# Redesigning a minibinder for the Photosystem I iron-sulfur center

The target is the Photosystem I iron-sulfur center from Bacillota: MMAYEQKNNQPYTVRVYEQGCKECGYCIKVCPRNVFVQANYFNDKGYRPVQVKFPEKCIGCRRCFFACPDFSIDVKQGGKDSL

The starting design is this minibinder: SRAVRVIRKLAKAVEKGDEDAVKDARRDFVDIIDDGELDKYLEVAVEAFEKVKKLLRKDPKAAGKIKAEAYKLVADAIENQ

Computed backbone of the complex, before any changes:
């Protein structure tokens, strides 16, 4: 699915480093827009990582970024990484 | 503040590697995130966490100390505002 909201303003891009995810569920808990779901497949370490299911719903709050104990989520504006 | 106390508790637990203390402190930290208490500190927290991500790639063996440093930097930045 294309990054739908990029046409109207500088939408947020959310990425998950799936090999770092240990399926703690915190990003799902803290996201006010329900952007994430748990995958039905396993990463190389035997965890079901989270997936970005509804990226168009992201509001850029970075709660998921702070909540991740494995530092495996990035949020950036406009599809580019300003860091 | 409550946010600073919660974040420093997590930093201490992570640095020690006390798994039970980390579990308890992490729960409290996630709760203050879920409550929105950190939303106004986005800028300072982002800088600290990006630095930590870079360091973790270079030295995975020191992950506890490196992660604790990120939380300490965030707590210090919040307290100085």
């Amino acid at each position: 699915m294309m990054a739908y909201e990029q046409k109207n303003n500088q939408p947020y891009t959310v990425r998950v480093y799936e090999q770092g995810c240990k399926e703690c569920g915190y990003c799902i808990k803290v996201c006010p827009r329900n952007v994430f779901v748990q995958a039905n497949y396993f990463n190389d370490k035997g965890y079901r990582p989270v997936q970005v299911k509804f990226p168009e719903k992201c509001i850029g709050c970075r709660r998921c970024f702070f909540a991740c104990p494995d530092f495996s989520i990035d949020v950036k504006q406009g599809g580019k990484d300003s860091l | 503040s409550r946010a600073v106390r919660v974040i420093r508790k997590l930093a201490k637990a992570v640095e020690k590697g006390d798994e039970d203390a980390v579990k308890d402190a992490r729960r409290d930290f996630v709760d203050i995130i879920d409550d929105g208490e950190l939303d106004k500190y986005l800028e300072v927290a982002v800088e600290a966490f990006e630095k930590v991500k870079k360091l973790l790639r270079k030295d995975p063996k020191a992950a506890g100390k490196i992660k604790a440093e990120a939380y300490k930097l965030v707590a210090d930045a919040i307290e100085n505002q």

Every structure and binding outcome here comes from computation, and none has been measured.

## Ala45Asn and Glu50Pro

Both positions lie in the binder's third helix. Ala45 rests against the target's Phe66, while Glu50 touches its Phe65 and sits near the like-charged Asp74. Replacing the pair leaves predicted binding about the same as for the starting design, which is kept.

Asn45 only grazes Phe66, and Pro50 has no lasting contact with the target. Relief from charge repulsion may offset the lost packing and the strain proline usually puts on a helix.

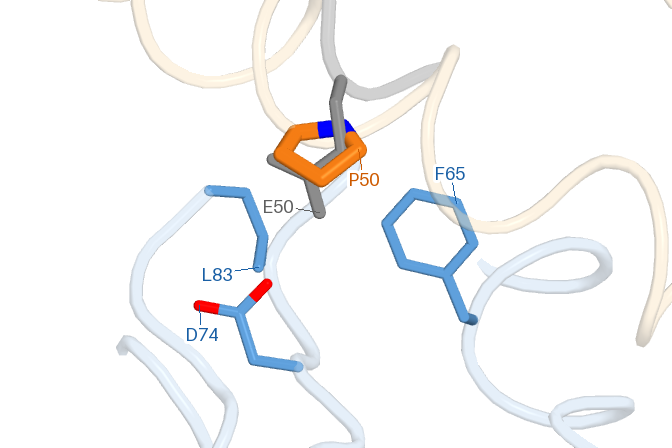
Glu50Pro near the target's Phe65 and Asp74, with the old side chain in gray, the new one in orange and target residues in blue. Each close-up shows one of several predicted models, with close polar atoms joined by dashes; the description keeps to bonds found in a majority of the models.

## Asp39Tyr and Phe49Met

Asp39, in a binder loop, forms a salt bridge with the target's Arg63. Phe49, in the third helix, lies against the target's Phe65, Phe66 and Phe71. This mutant underperforms the starting design in silico.

Met49 reaches the same rings, but Tyr39 makes no steady contact, and the binder's Asp34 loses its backbone hydrogen bond with Arg63. The cost could come from the weaker hold on Arg63, from trading an aromatic ring for a flexible chain, or both.

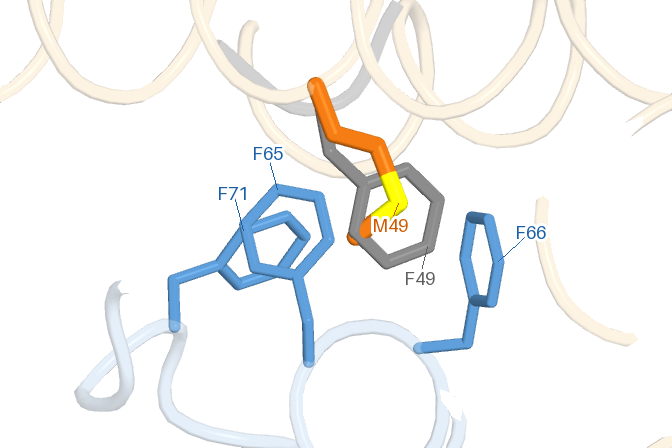
Phe49Met with the target's Phe65, Phe66 and Phe71.

## Val30Trp

Val30, in the binder's second helix, nestles against the target's Tyr26 and Lys29. Tryptophan here is predicted to weaken binding sharply.

Trp30 touches Tyr26 and Ala67 but leaves Lys29, and the salt bridge between that lysine and the binder's Asp34 disappears. The large ring probably does not fit the space that suits valine, and shifts its neighbors.

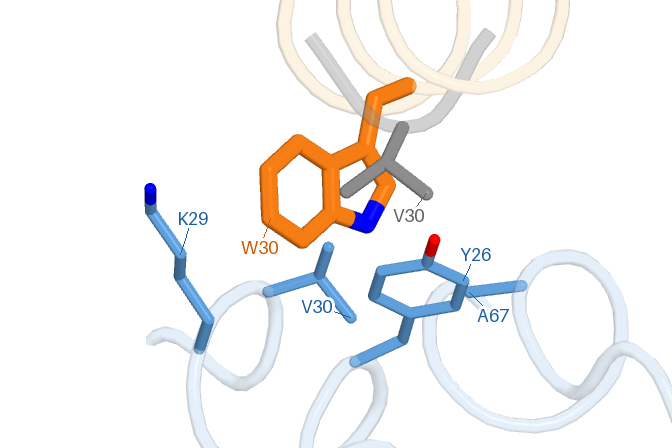
Val30Trp with the target's Tyr26, Lys29, Val30 and Ala67.

## Asp39Thr and Ala45Arg

In the starting design, Asp39 pairs with the target's Arg63 and Ala45 meets its Phe66. With both replaced, the mutant comes out far behind in the prediction.

Thr39 has no stable partner, and Arg45 hardly reaches Phe66. Removing a negative charge and adding a positive one plausibly suits this arginine-bearing part of the target poorly, though the two effects cannot be separated.

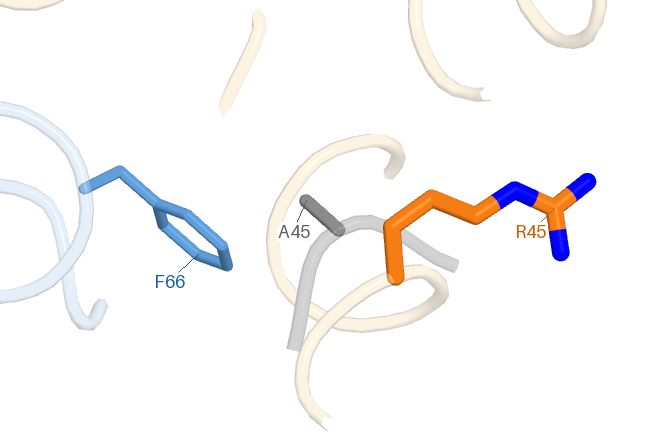
Ala45Arg beside the target's Phe66.

## Val30Arg

This replacement puts a long, charged side chain where the binder's valine contacts the target's Tyr26 and Lys29. It is expected to reduce affinity greatly.

Arg30 touches the target's Tyr26 and Val30, but brings its positive charge close to Lys29, which again loses its salt bridge with the binder's Asp34. Repulsion may contribute, but since neutral tryptophan also fares badly, size is a likely shared problem.

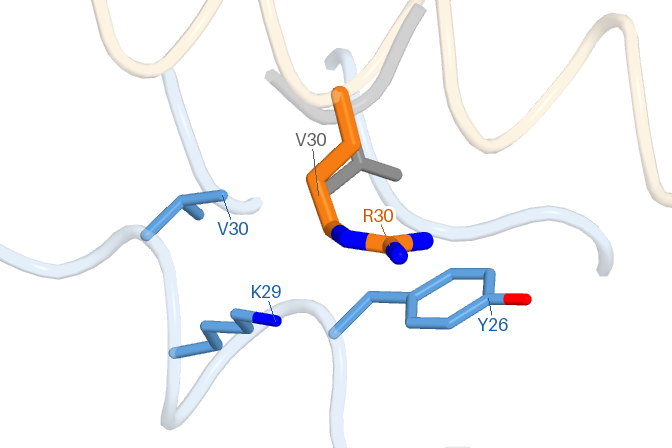
Val30Arg with the target's Tyr26, Lys29 and Val30.

## Arg26Met

Arg26, in the binder's second helix, leans on the target's Tyr26 and Pro69. Methionine performs about as well in silico, and the arginine stays.

Met26 keeps both contacts. This suggests that the long, flexible stem of arginine does the useful work and that its charge is dispensable.

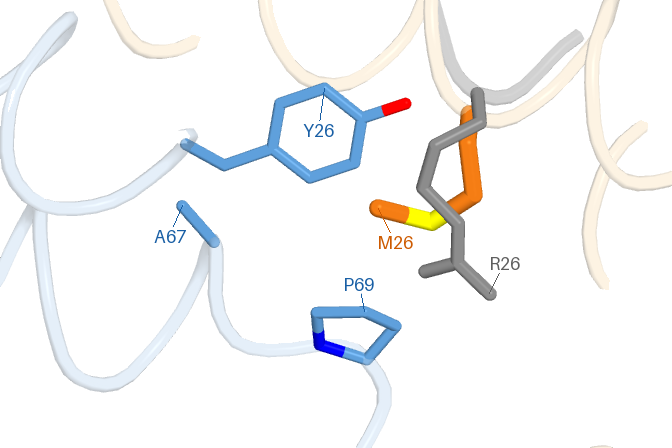
Arg26Met with the target's Tyr26, Ala67 and Pro69.

## Asp34Ser and Lys53Arg

The binder's Asp34 has a salt bridge with the target's Lys29 and a backbone hydrogen bond with Arg63. Lys53, in the third helix, touches the target's Phe71 and pairs with Asp74. The prediction barely moves, so neither replacement is adopted.

Ser34 gives up the salt bridge but retains the hydrogen bond, while Arg53 preserves the lysine's interactions and also lies against Asp74. Either the bridge to Lys29 matters little or the arginine makes up for it.

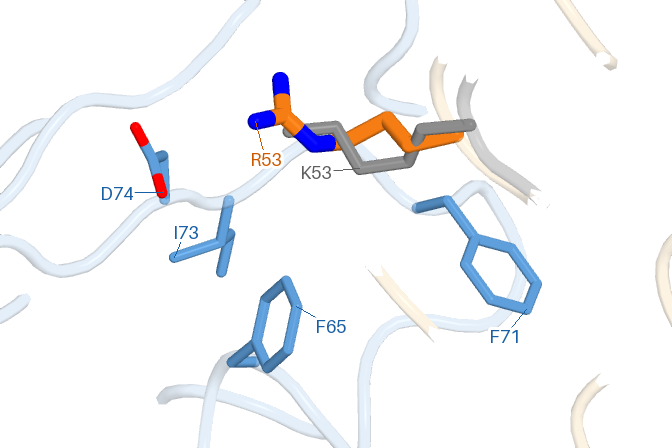
Lys53Arg with the target's Phe65, Phe71, Ile73 and Asp74.

## Phe29Tyr and Glu50Tyr

Phe29, in the binder's second helix, sits against the target's Phe66. Glu50 touches the target's Phe65, with its charge near Asp74. Tyrosine at both positions is predicted to strengthen binding, and this mutant becomes the best design so far.

Tyr29 keeps the ring contact and adds a hydrogen bond to the backbone of Phe66. Tyr50 stays against Phe65, removes the like-charge pairing and hydrogen bonds to the backbone of the target's Val75. Tyrosine seems to suit spots where a nonpolar surface adjoins exposed backbone, but either replacement could account for the gain.

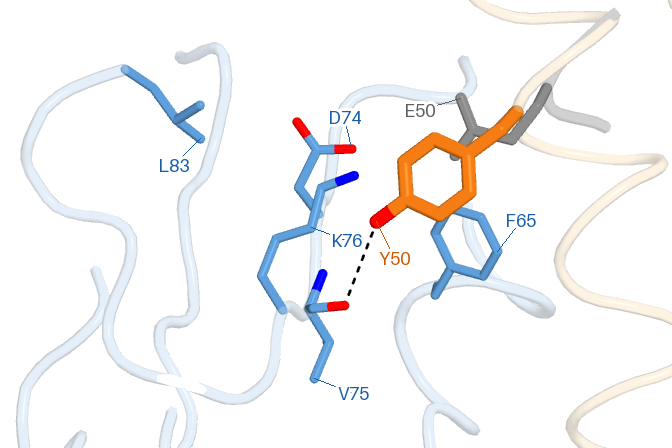
Glu50Tyr with the target's Phe65, Asp74, Val75 and Lys76.

## Tyr29Gln and Ala70Ile

The newly installed Tyr29 both contacts and hydrogen bonds to the target's Phe66, and Ala70, in the binder's fourth helix, touches the target's Phe71. By the model, this mutant is less likely to bind than the best design so far.

Gln29 and Ile70 keep those interactions, but the surrounding packing shifts: the binder's Phe49 leaves Phe66 and its Tyr50 leaves Phe65, while other contacts form. Losing a ring at 29 or adding bulk at 70 may disturb the fit.

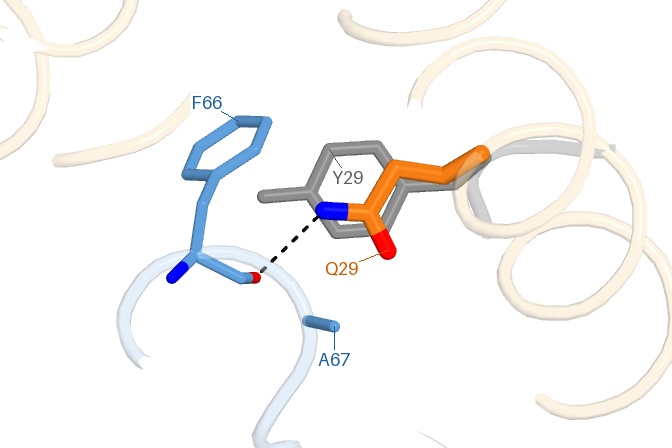
Tyr29Gln with the target's Phe66 and Ala67.

## Asp34Ala

In the best design so far, Asp34 touches the target's Lys29 and Val30, with a salt bridge to the lysine and a backbone hydrogen bond with Arg63. Alanine leaves expected affinity essentially unchanged and is not carried forward.

Ala34 retains the Val30 contact and the hydrogen bond, and the binder's Asp31 takes over the salt bridge. A nearby acid can apparently stand in for this one.

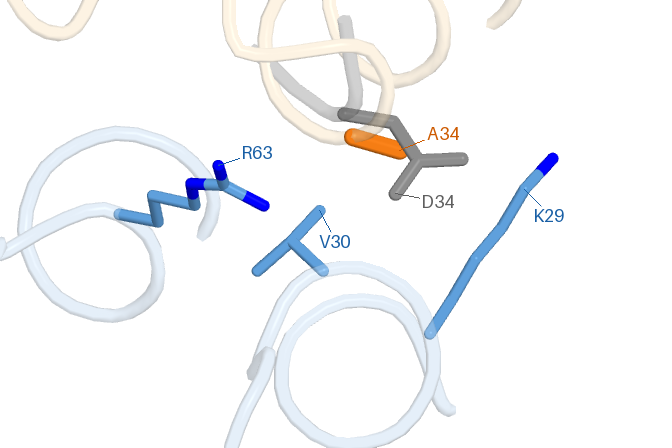
Asp34Ala with the target's Lys29, Val30 and Arg63.

## Lys67Val and Tyr71Phe

Both residues belong to the binder's fourth helix and touch the target's Phe71. Lys67 also hydrogen bonds to the backbone of the target's Pro69 and forms a salt bridge with Asp70. The mutant comes out behind in the prediction.

Val67 merely brushes the target's ring, and the binder's new Phe71 makes no steady contact. Valine is too short and nonpolar to replace the lysine's bonds, a likely cost, although the missing tyrosine hydroxyl may also matter.

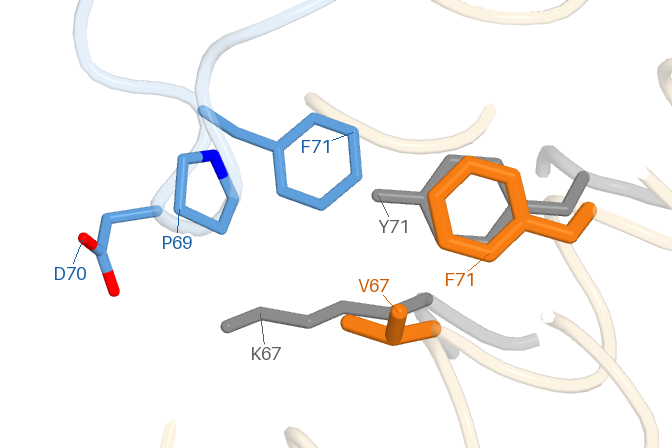
Lys67Val and Tyr71Phe with the target's Pro69, Asp70 and Phe71.

## Asp39Asn

Asparagine keeps the shape of the binder's Asp39, the partner of the target's Arg63, but drops its charge. The replacement is expected to reduce affinity.

Asn39 has no lasting contact, and farther away the binder's Tyr50 loses its hydrogen bond to the target's Val75. With just one residue changed, this points to the negative charge as important, consistent with the earlier tyrosine and threonine mutants.

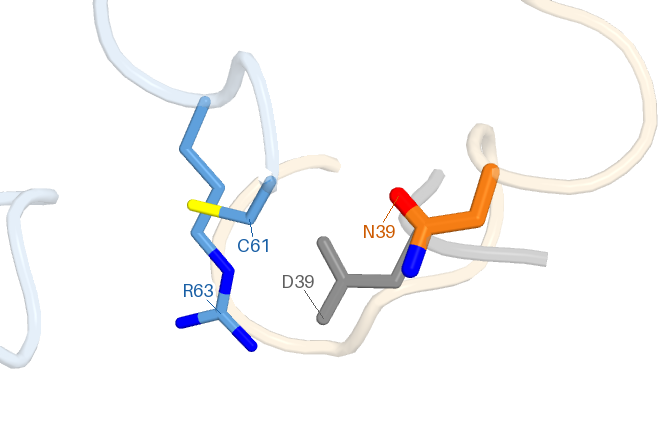
Asp39Asn with the target's Cys61 and Arg63.

## Val30Ser and Glu43Met

The binder's Val30 lies against the target's Tyr26 and Lys29, whereas Glu43, in the third helix, has no regular contact. This mutant is far less likely to bind, by the model.

No reliable bound arrangement emerges, so there are no new contacts to interpret. Small, polar serine may be unable to supply valine's packing, but a contribution from Met43 cannot be excluded.

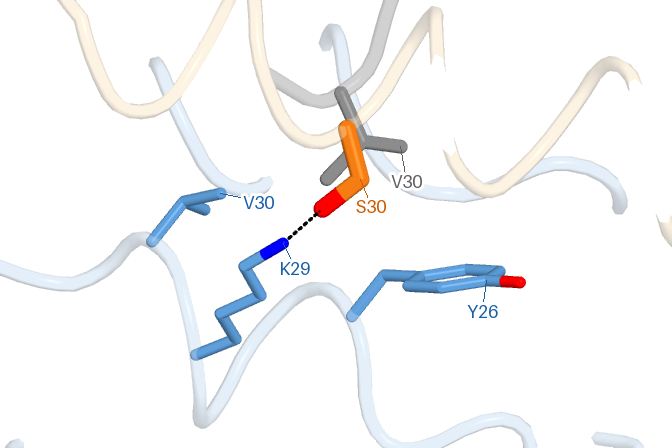
Val30Ser with the target's Tyr26, Lys29 and Val30.

## Tyr29Glu and Glu43Arg

Tyr29 holds the target's Phe66 through its ring and a hydrogen bond, while the binder's Glu43 has no steady partner. The double mutant underperforms by a wide margin in silico.

Glu29 only skims the target's Phe66 and Ala67, and Arg43 remains unengaged. Putting a charge against nonpolar residues while losing tyrosine's interactions is a plausible cause, though reversing the charge at 43 could add to it.

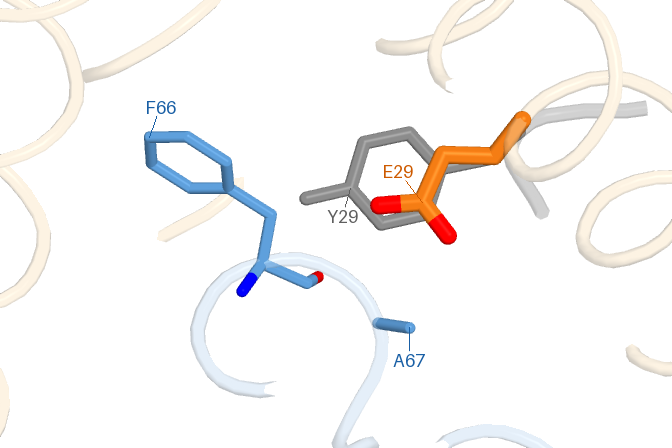
Tyr29Glu with the target's Phe66 and Ala67.

## Tyr29Leu and Asp31Tyr

In the binder's second helix, Tyr29 contacts and hydrogen bonds to the target's Phe66, and Asp31 lightly touches the target's Lys29. Together the replacements are predicted to weaken binding.

Leu29 still meets Phe66 but cannot make the hydrogen bond, and Tyr31 settles against Lys29. The added contact may not repay the loss of the ring and hydroxyl at 29, or of an acid near the lysine.

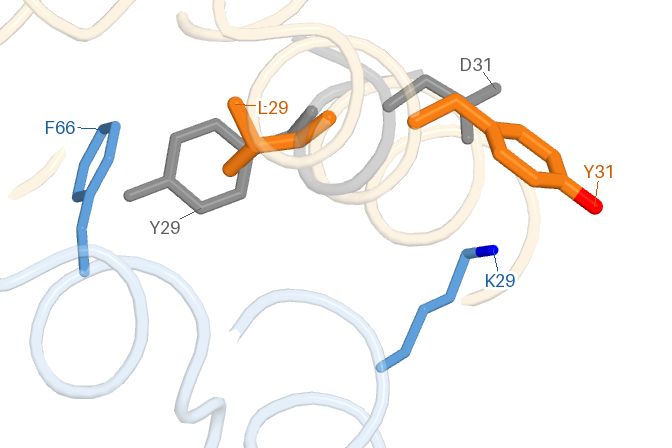
Tyr29Leu and Asp31Tyr with the target's Lys29 and Phe66.

## Val46Thr

In the best design so far, Val46 of the third helix makes only glancing contact with the target's Arg62, Phe65 and Phe66. Threonine outperforms it in silico and is carried forward along with Tyr29 and Tyr50.

Thr46 lies against Arg62. Elsewhere, the binder's Leu38 gains contact with Phe66 and its Lys53 hydrogen bonds to the backbone of the target's Ile73, while the target's Cys61 and Phe71 each lose some packing. Threonine matches valine in size, and its polarity may better suit a place beside arginine.

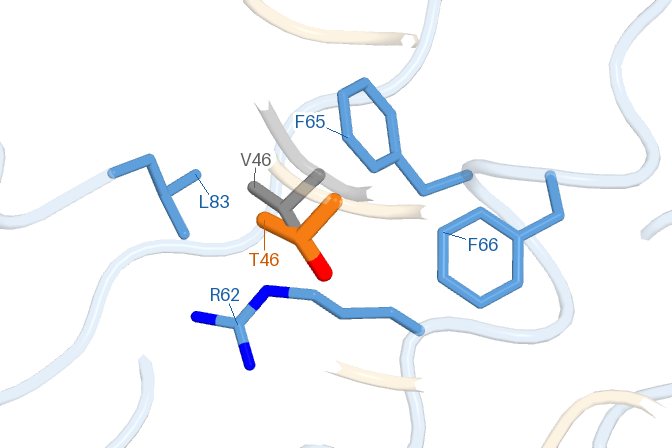
Val46Thr with the target's Arg62, Phe65 and Phe66.

## Arg26His

The binder's Arg26 still rests on the target's Tyr26 and Pro69. With histidine there, the mutant comes out behind the Thr46 design in the prediction.

His26 keeps both contacts and even adds a hydrogen bond to the backbone of the target's Ala67, so local contacts do not explain the drop. However, the binder's Leu38, Leu42 and Lys53 lose interactions with Phe66, Arg62 and Ile73, respectively. A short, rigid ring may seat the binder differently from flexible arginine or methionine.

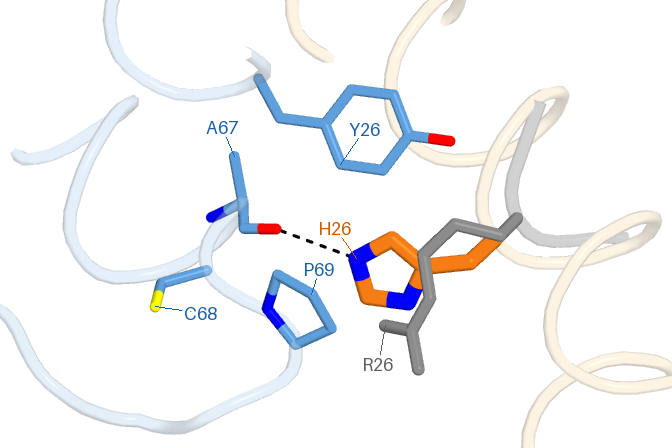
Arg26His with the target's Tyr26, Ala67 and Pro69.

## The final design and what the target wants

The best design overall carries Phe29Tyr, Val46Thr and Glu50Tyr: SRAVRVIRKLAKAVEKGDEDAVKDARRDYVDIIDDGELDKYLEVATEAFYKVKKLLRKDPKAAGKIKAEAYKLVADAIENQ

It is predicted to bind far better than the starting design, and its interface is modelled with confidence.

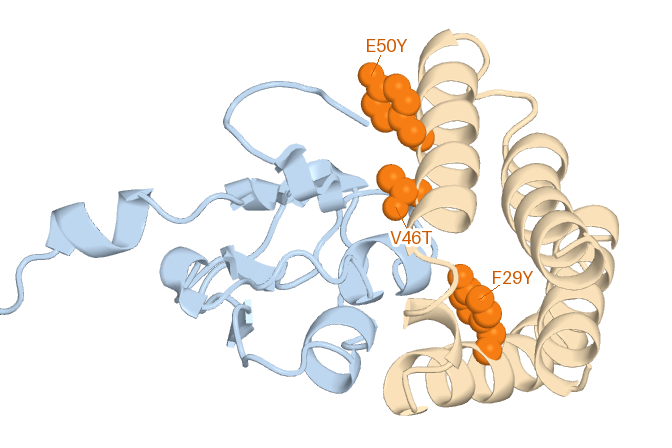
The final complex, with the target in pale blue, the binder in pale orange and side chains that differ from the start as orange spheres.

The predictions favor a binder that covers the target's Phe65, Phe66 and Phe71 with nonpolar side chains. The binder's Phe49 touches all three, supported by Ile33, Leu38, Leu42 and Ala45 at Phe66, and by Val52, Leu56 and Ala70 at Phe71. Tyrosine is favored at binder position 29, where it offers both a ring and a hydrogen bond. Tyr50 arrived with it but has no steady contact in the final model, so its own value is uncertain.

Around this core, the predictions favor compact, nonpolar valine at binder position 30, a negative charge at 39 for the target's Arg63, and threonine at 46 beside Arg62. They also lean toward lysine at 67, which reaches the backbone of the target's Pro69, and a long, flexible side chain at 26. Position 34 tolerates small, uncharged residues.

The changes to avoid, by the model, are bulk or positive charge at 30 and loss of the acid at 39. Serine at 30, glutamate at 29 and arginine at 45 are also suspect, though each appears only alongside another replacement.